# Reading a minibinder interface, side chain by side chain

The target is a lipoprotein with a conserved Yx(FWY)xxD motif, from Halapricum desulfuricans: MEPTRRQFLGTAVLAAAVTGCSGRDRSNPTTDDVTVSVRSTDDHDDILVGPDEMTLYMFAPDEDAGGSTCYDACAATWPPLTVAESPSAADNVTATLSTITRDDGSTQVLAGEWPLYYYGGDDSPGDVDGQGIDDEWYVLQPDGSPLREPPTTDDGGGIGY

The starting design is a four-helix minibinder of 92 residues: SLKEEFEKIMKEFKKVLEKLGTKEKDIKAALKFLRKIYEKYKDSPEFGLDVNEYMHWVIMRYAKKKGVPEEELKEIDKAFKENEEELRRELQ

Predicted complex (target, then binder):
């Protein structure tokens, strides 16, 4: 079949109706919990997690954007970490927390310069399935810096198209 | 069945991403996420909208990275938006 407009239409037409974007369950955590804390891993690295101890990520295109560039389907896949008013940090979080107002009026938390997100593909605390996706999504260290671990030795950079 | 139709969508989605030159690790991540949508939401009335929305966003992102011409990007975008409209009509 031609890999053209028809193929994309064929894919979309077969989809059934479904309620709810990914991440709806996590869009408004309780305001009584510590907003950002640190999860230690046996392997190496401490990483930032949200109120339910779910892994938090930064999005590289947000760098120098003055806010989030992740809306609509992006935010459905990568739900922002939001608070009602002000974020709080566990003692071992050394990053400066701040907030931005999203276009929908919600208040998203930042660590350092980075707006924070969950990944809808993570099911449980300890999952880091979003790490390295598109070479644009990374977990954060306690100081708010991204952990940019290379995914593999495969040709991920597209050298020599 | 719904499962059979979803597996066909998974195969077509994979083929599209391969043709766009998407890295294998990122194809695997996208397929895994789409399967999670199925596992969590297959019984939801808006399942098709969620699948359509996710695939739309992913395909447009990788088409842009591949350097697909703007005219073709608009055709892809239009096809997904038309499918979204049809799915919403069926939901109502």
């Amino acid at each position: 079949m031609e890999p053209t407009r028809r193929q994309f239409l064929g894919t979309a037409v077969l989809a059934a109706a479904v309620t709810g974007c990914s991440g709806r369950d996590r869009s408004n955590p309780t305001t009584d919990d510590v907003t950002v804390s640190v999860r230690s891993t046996d392997d190496h690295d401490d990483i930032l997690v949200g109120p339910d101890e779910m892994t938090l990520y930064m999005f590289a295109p947000d760098e120098d954007a003055g806010g989030s560039t992740c809306y609509d389907a992006c935010a459905a896949t990568w739900p922002p970490l939001t608070v009602a008013e002000s974020p709080s940090a566990a003692d071992n979080v050394t990053a400066t927390l701040s907030t931005i107002t999203r276009d929908d009026g919600s208040t998203q938390v930042l660590a350092g310069e980075w707006p924070l997100y969950y990944y809808g593909g993570d099911d449980s605390p300890g999952d880091v399935d979003g790490q390295g996706i598109d070479d644009e999504w990374y977990v954060l260290q306690p100081d708010g810096s991204p952990l940019r671990e290379p995914p593999t030795t495969d040709d991920g950079g597209g050298i020599g198209y | 069945s719904l499962k059979e139709e979803f597996e066909k969508i998974m195969k077509e989605f994979k083929k599209v991403l391969e043709k766009l030159g998407t890295k294998e690790k990122d194809i695997k991540a996208a397929l895994k996420f789409l399967r999670k949508i199925y596992e969590k939401y297959k019984d939801s009335p808006e399942f098709g909208l969620d699948v359509n929305e996710y695939m739309h966003w992913v395909i447009m992102r990788y088409a842009k990275k591949k350097g697909v011409p703007e005219e073709e990007l608009k055709e892809i975008d239009k096809a997904f938006k038309e499918n979204e409209e049809e799915l919403r009509r069926e939901l109502q």

The target's site has a hydrophobic stretch from F8 to V18, a patch around T77, W78 and Y119, and acidic loop residues from D123 to E136. Every structure and binding effect here is a computer prediction, plausible but unmeasured.

Each round modifies the parent, the best design so far. Residues below are the binder's unless marked as the target's.

## Along the hydrophobic stretch

Problem 1. I9 packs against target L14 and A15, while loop residue E46 grazes target G20 and R24. Do I9W and E46M hurt binding?

Solution. Yes, predicted binding suffers. The binder shifts, W9 meets target F8, M46 brushes target V13, and N83 loses target A12. Tryptophan may be too bulky for the original seat.

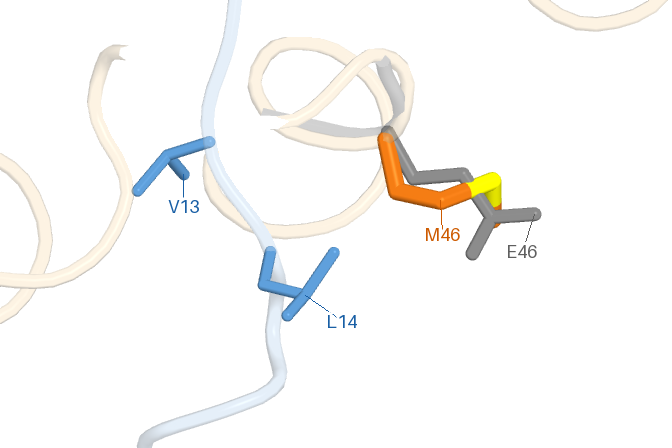
E46M near target V13 and L14, with the old binder overlaid on the new pose (old side chain gray, new orange, target residues blue). Only one of the repeated predictions is pictured each time, with dashes for its possible hydrogen bonds; the text goes by what most predictions agree on, which may be fewer bonds.

Problem 2. In helix 3, G48 skims target A15 and V18, and M55 rests on target T11. Would you expect G48A with M55L to help?

Solution. No, they are predicted to hinder engagement. A48 reaches target L14 in a shifted pose, but L55 finds no lasting partner and N83 leaves target A12, apparently a poor trade.

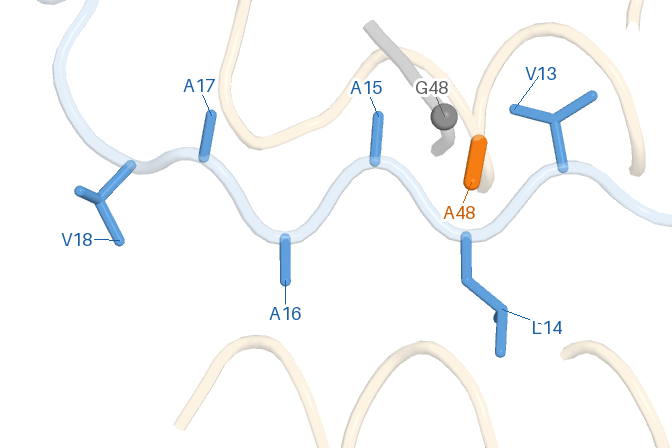
G48A beside target residues V13 to V18.

Problem 3. K8 in helix 1 grazes target L14, and I59 in helix 3 lies against target F8. True or false: K8E with I59M favors binding.

Solution. False; modelled binding weakens. The binder shifts, yet M59 keeps target F8 and F80 gains target L9, so the contacts leave the loss unexplained.

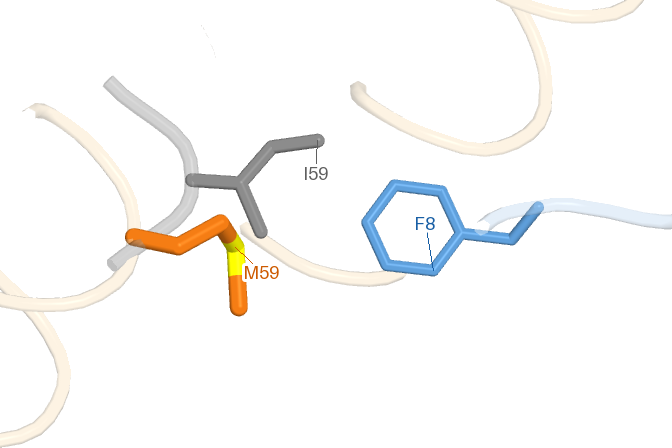
I59M beside target F8.

## The binder's middle loop and its flanking helices

Problem 4. D26 in helix 2 hydrogen-bonds to the backbone of target D134 despite their like charges, and E46 sits loosely by target G20 and R24. Should D26E with E46H keep, gain or lose binding?

Solution. A large loss is predicted, with no reliable pose. Longer glutamate might spoil the backbone bond, though either substitution could be responsible.

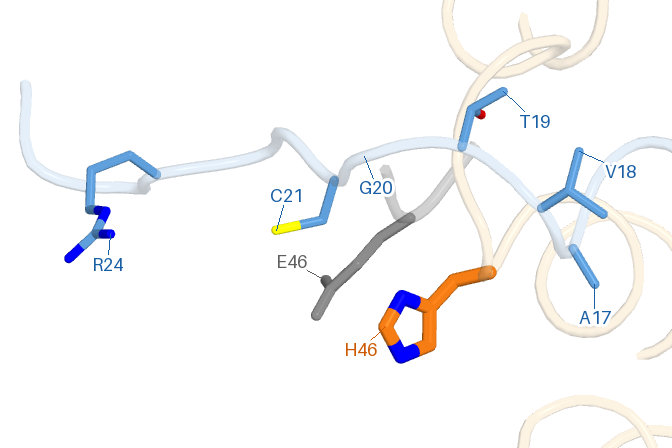
E46H near target A17 to C21 and R24.

Problem 5. W57 in helix 3 covers target A73, C74, T77 and W78. Pair W57V with E46Y in the loop: gain, loss or wash?

Solution. A heavy computed loss, leaving the binder's placement uncertain. Small, branched valine probably cannot cover the surface that tryptophan's broad ring does.

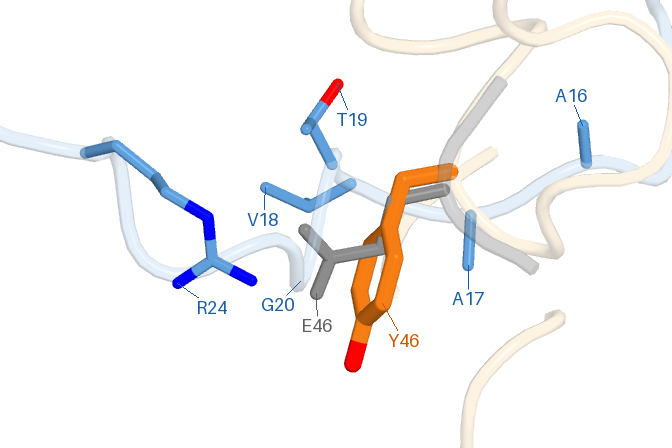
E46Y near target A16 to G20 and R24.

Problem 6. K65 in helix 3 forms a salt bridge with target E136. Would K65S, together with E46N, hurt the binder's grip?

Solution. Yes, the predicted grip is far weaker, and no convincing complex emerges. Short, neutral serine cannot make that bridge, which may contribute.

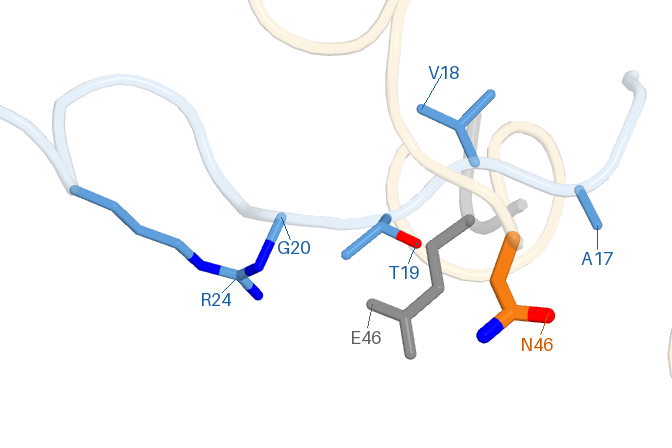
E46N overlaid on the parent's pose, near target A17 to G20 and R24.

Problem 7. Return to D26, bonded to target D134, and E46, near target G20. Do D26N and E46S hurt binding?

Solution. Yes, predicted binding suffers greatly. The binder docks differently, with S46 brushing target G10 and T11. N26 keeps the backbone bond and removes the charge repulsion, so its contacts do not explain the drop.

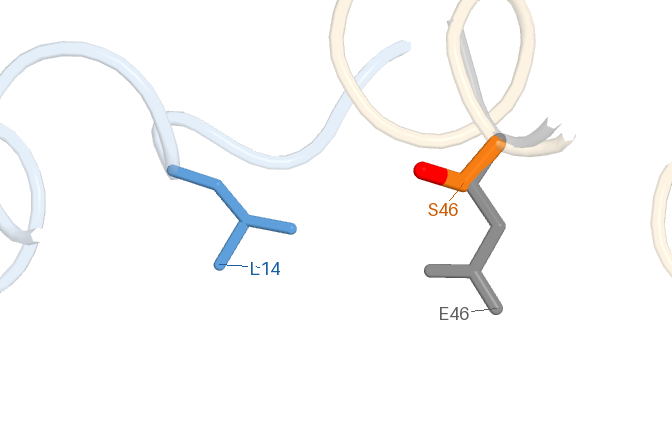
E46S near target L14, with the old binder overlaid on the new pose.

Problem 8. F33 in helix 2 nestles against target T77, Y119, G120 and G121, while E46 makes only glancing contact. Would you expect F33Y with E46F to help?

Solution. Yes, predicted engagement improves, and this becomes the parent. Y33 keeps the same partners, and F46 lies along target C21, S22 and G23. As the pose shifts, K28 gains target Y161 and N83 loses its hydrogen bond to target A12. Tyrosine's hydroxyl may suit this backbone-rich patch, or the new loop ring may add useful packing.

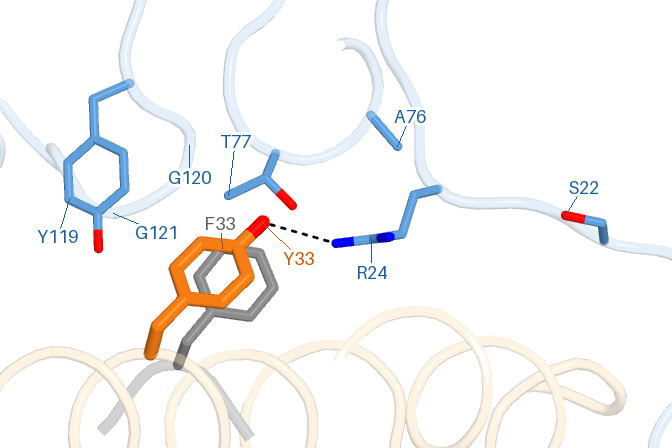
F33Y among target T77, Y119, G120 and G121.

## Helix 4 and the target's loops

Problem 9. K65 now bonds to the backbone of target D134, and L87 in helix 4 contacts target A16. True or false: K65E with L87A favors binding.

Solution. False; modelled binding falls sharply, with no dependable pose. Glutamate is probably repelled by the acidic loop, and alanine offers less packing surface.

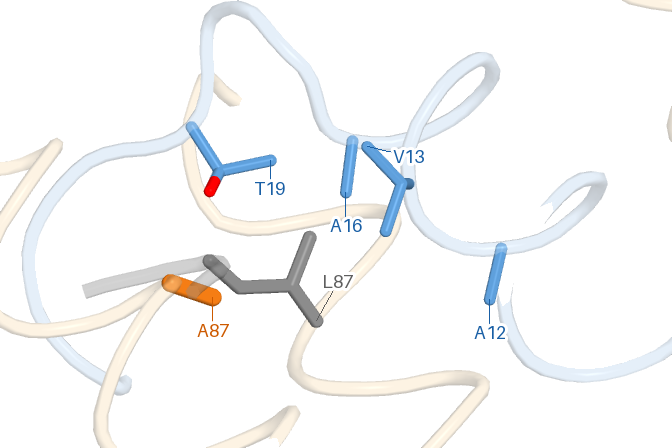
L87A overlaid on the parent's pose, near target A12, V13, A16 and T19.

Problem 10. F46 covers target C21 to G23, and L91 in helix 4 meets target G20. Should F46E with L91K keep, gain or lose binding?

Solution. It is expected to keep it, and the parent stays. The binder shifts, E46 settles against target A16 and V18, K91 has no steady partner, and K28 leaves target Y161. This hints that Y33 matters more than F46, although L91K clouds the comparison.

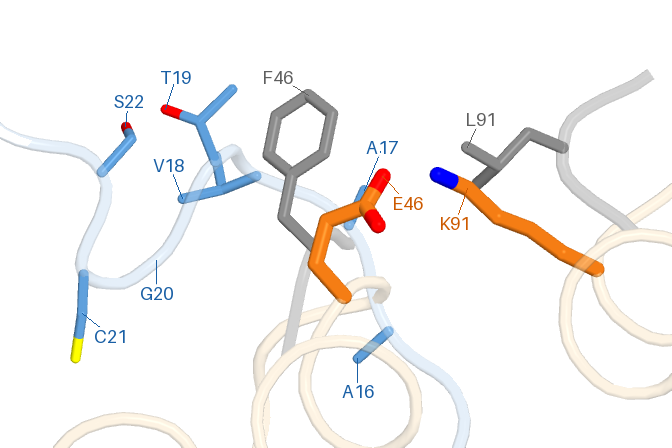
F46E and L91K beside target A16 to S22.

Problem 11. I37 in helix 2 grazes target R24, and loop residue P45 shares a backbone hydrogen bond with target G20. I37F with P45L: gain, loss or wash?

Solution. A predicted gain, and both substitutions are carried forward. In the shifted pose F37 presses against target R24, while L45 only skims target A17 and T19 to C21. K36 adds a bridge to target D129, and K28 loses target Y161. An aromatic face suits arginine, and removing proline may free the loop; either could help.

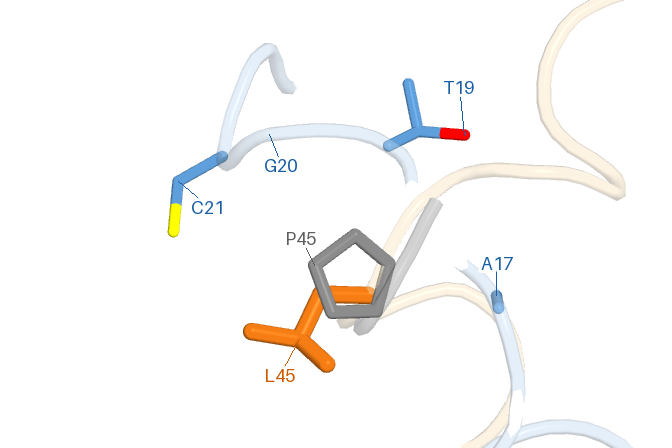
P45L near target A17, T19, G20 and C21, with the old binder overlaid on the new pose.

Problem 12. I9 now lacks a steady partner, while D26 still bonds to the backbone of target D134. Would I9T with D26S hurt the grip?

Solution. Yes, severely in the prediction, which finds no trustworthy pose. Serine may be too short for the bond, and threonine could disturb the binder's own hydrophobic packing.

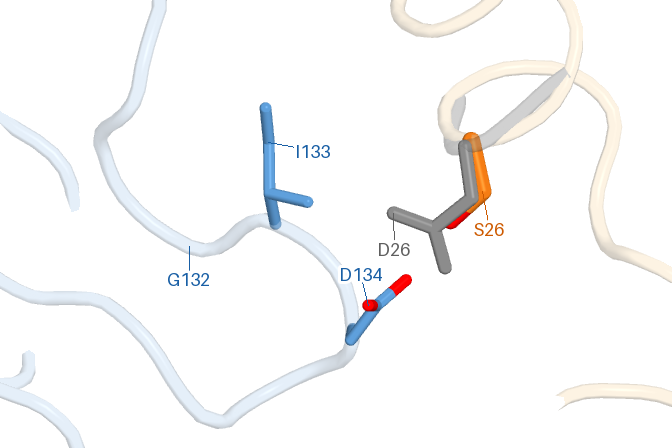
D26S overlaid on the parent's pose, beside target G132, I133 and D134.

Problem 13. K36 in helix 2 bridges to target D123 and D129 and bonds to the backbone of target G121; A79 in helix 4 has no lasting contact. Do K36R and A79L hurt binding?

Solution. No, the computed effect is essentially neutral, and neither is kept. R36 retains the backbone bond but drops both bridges, F46 loses target C21, and L79 reaches target R5. The new packing may offset the losses.

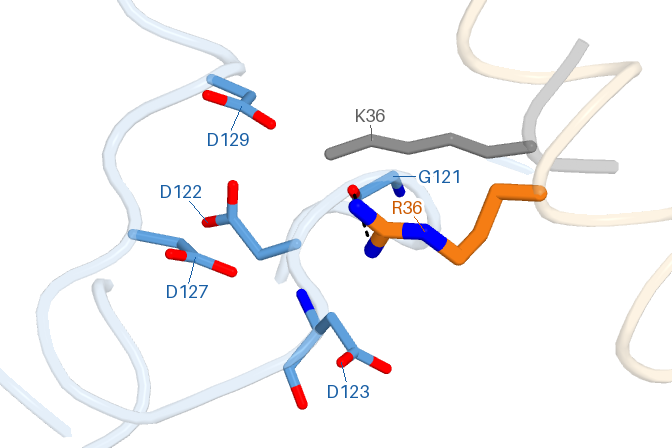
K36R near target G121, D123 and D129.

## Helices 2 and 3 across the site

Problem 14. E53 in helix 3 bridges to target R24 and touches target A73, while E90 in helix 4 grazes target A15. Would you expect E53S with E90I to help?

Solution. No, predicted engagement seems unaffected, so the parent stands. The binder shifts, S53 merely brushes target A73, I90 finds no partner, and F46 leaves target C21. The bridge appears dispensable here.

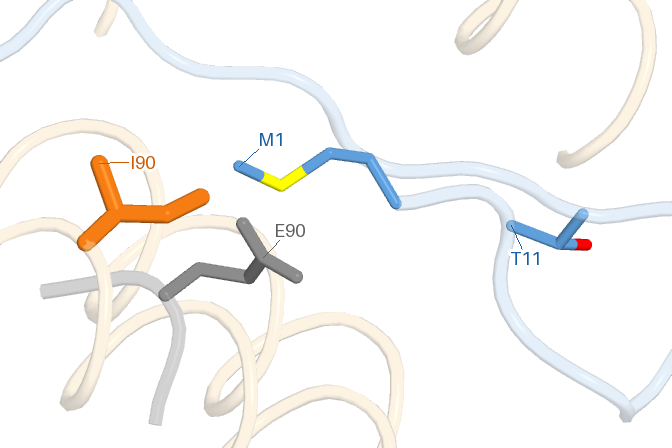
E90I with target M1 and T11.

Problem 15. Y62 in helix 3 both touches and hydrogen-bonds to target D134; loop residue K42 has no steady contact. True or false: K42E with Y62F favors binding.

Solution. False; predicted binding declines. F62 keeps the packing but loses the bond, while a shift brings V16 onto target F8. The missing hydroxyl is a plausible cause, as is extra negative charge facing an acidic target.

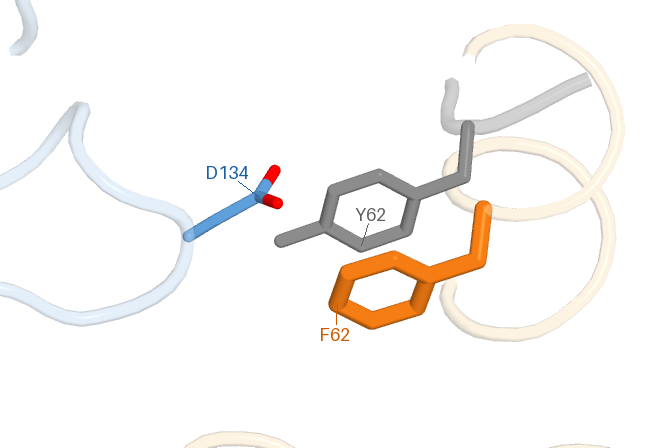
Y62F beside target D134.

Problem 16. K25 in helix 2 bridges to target D135 and bonds to the backbone of target G132; Y54 in helix 3 rests on target T77. Should K25Y with Y54W keep, gain or lose binding?

Solution. A large loss is expected, with placement unresolved. Tyrosine gives up the complementary charge, and tryptophan may crowd the patch.

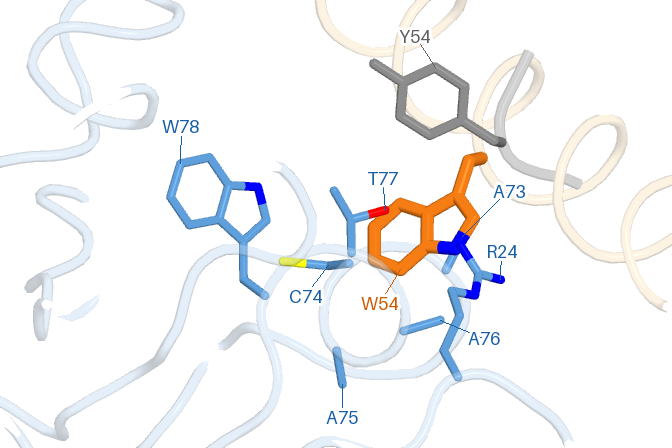
Y54W overlaid on the parent's pose, near target R24 and A73 to W78.

Problem 17. Y33 sits against target T77 and Y119 to G121, and E90 skims target A15. Y33K with E90G: gain, loss or wash?

Solution. A steep predicted loss, without a credible pose. Lysine probably cannot replace the ring's flat packing, and glycine may loosen helix 4.

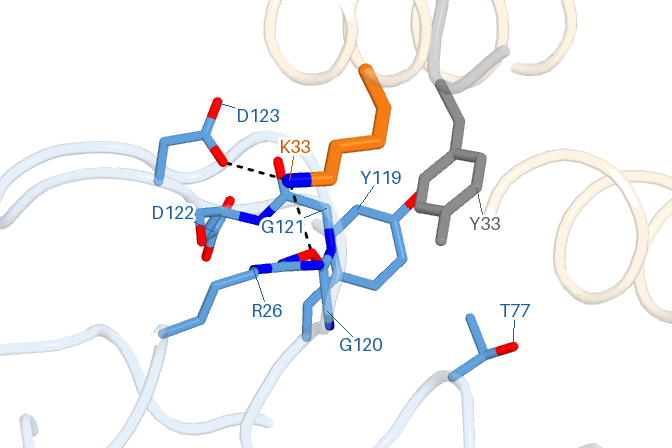
Y33K near target T77 and Y119 to D123.

Problem 18. R61 in helix 3 bridges to target D134 and E136, while I9 has no stable target contact. Would I9R with R61Y hurt the grip?

Solution. Yes, the modelled grip weakens greatly, and no pose is reliable. Tyrosine cannot form those bridges, and arginine at position 9 may upset the binder's fold.

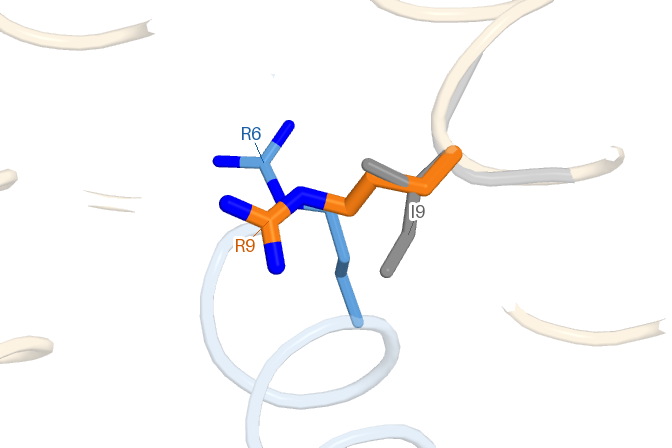
I9R overlaid on the parent's pose, near target R6.

## The whole interface

The best design comes from round 11 and carries F33Y, I37F, P45L and E46F: SLKEEFEKIMKEFKKVLEKLGTKEKDIKAALKYLRKFYEKYKDSLFFGLDVNEYMHWVIMRYAKKKGVPEEELKEIDKAFKENEEELRRELQ

It is predicted to bind far better than the start, with a confidently modelled interface.

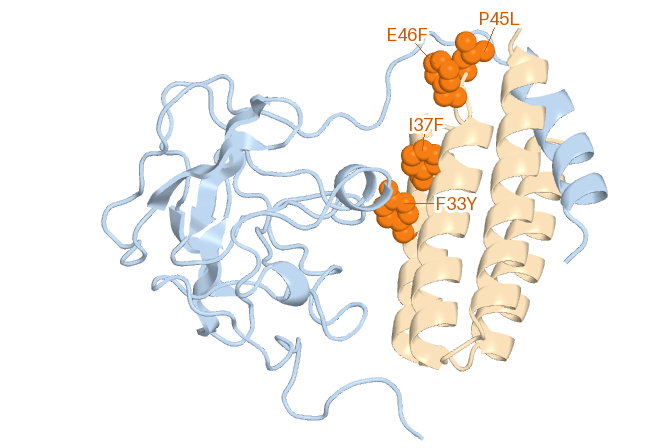
The final complex, with the target pale blue, the binder pale orange and the substituted side chains as orange spheres.

The predictions favor aromatic rings around target T77: Y33 and W57, with Y54 alongside. They also favor F37 against target R24, in company with L45. F46 adds loop packing but seems replaceable, as does E53.

Facing the target's acidic loop, they favor positive side chains at 25, 36, 61 and 65, with lysine or arginine tolerated at 36, and hydrogen bonds from D26 and Y62.

Because substitutions come in pairs, each single-position lesson is an inference. With that caution, the predictions argue against removing those positive charges, giving up the rings at 33 or 57, or replacing I9 or D26, even though I9 ends without a steady target contact and D26 sits beside a like charge.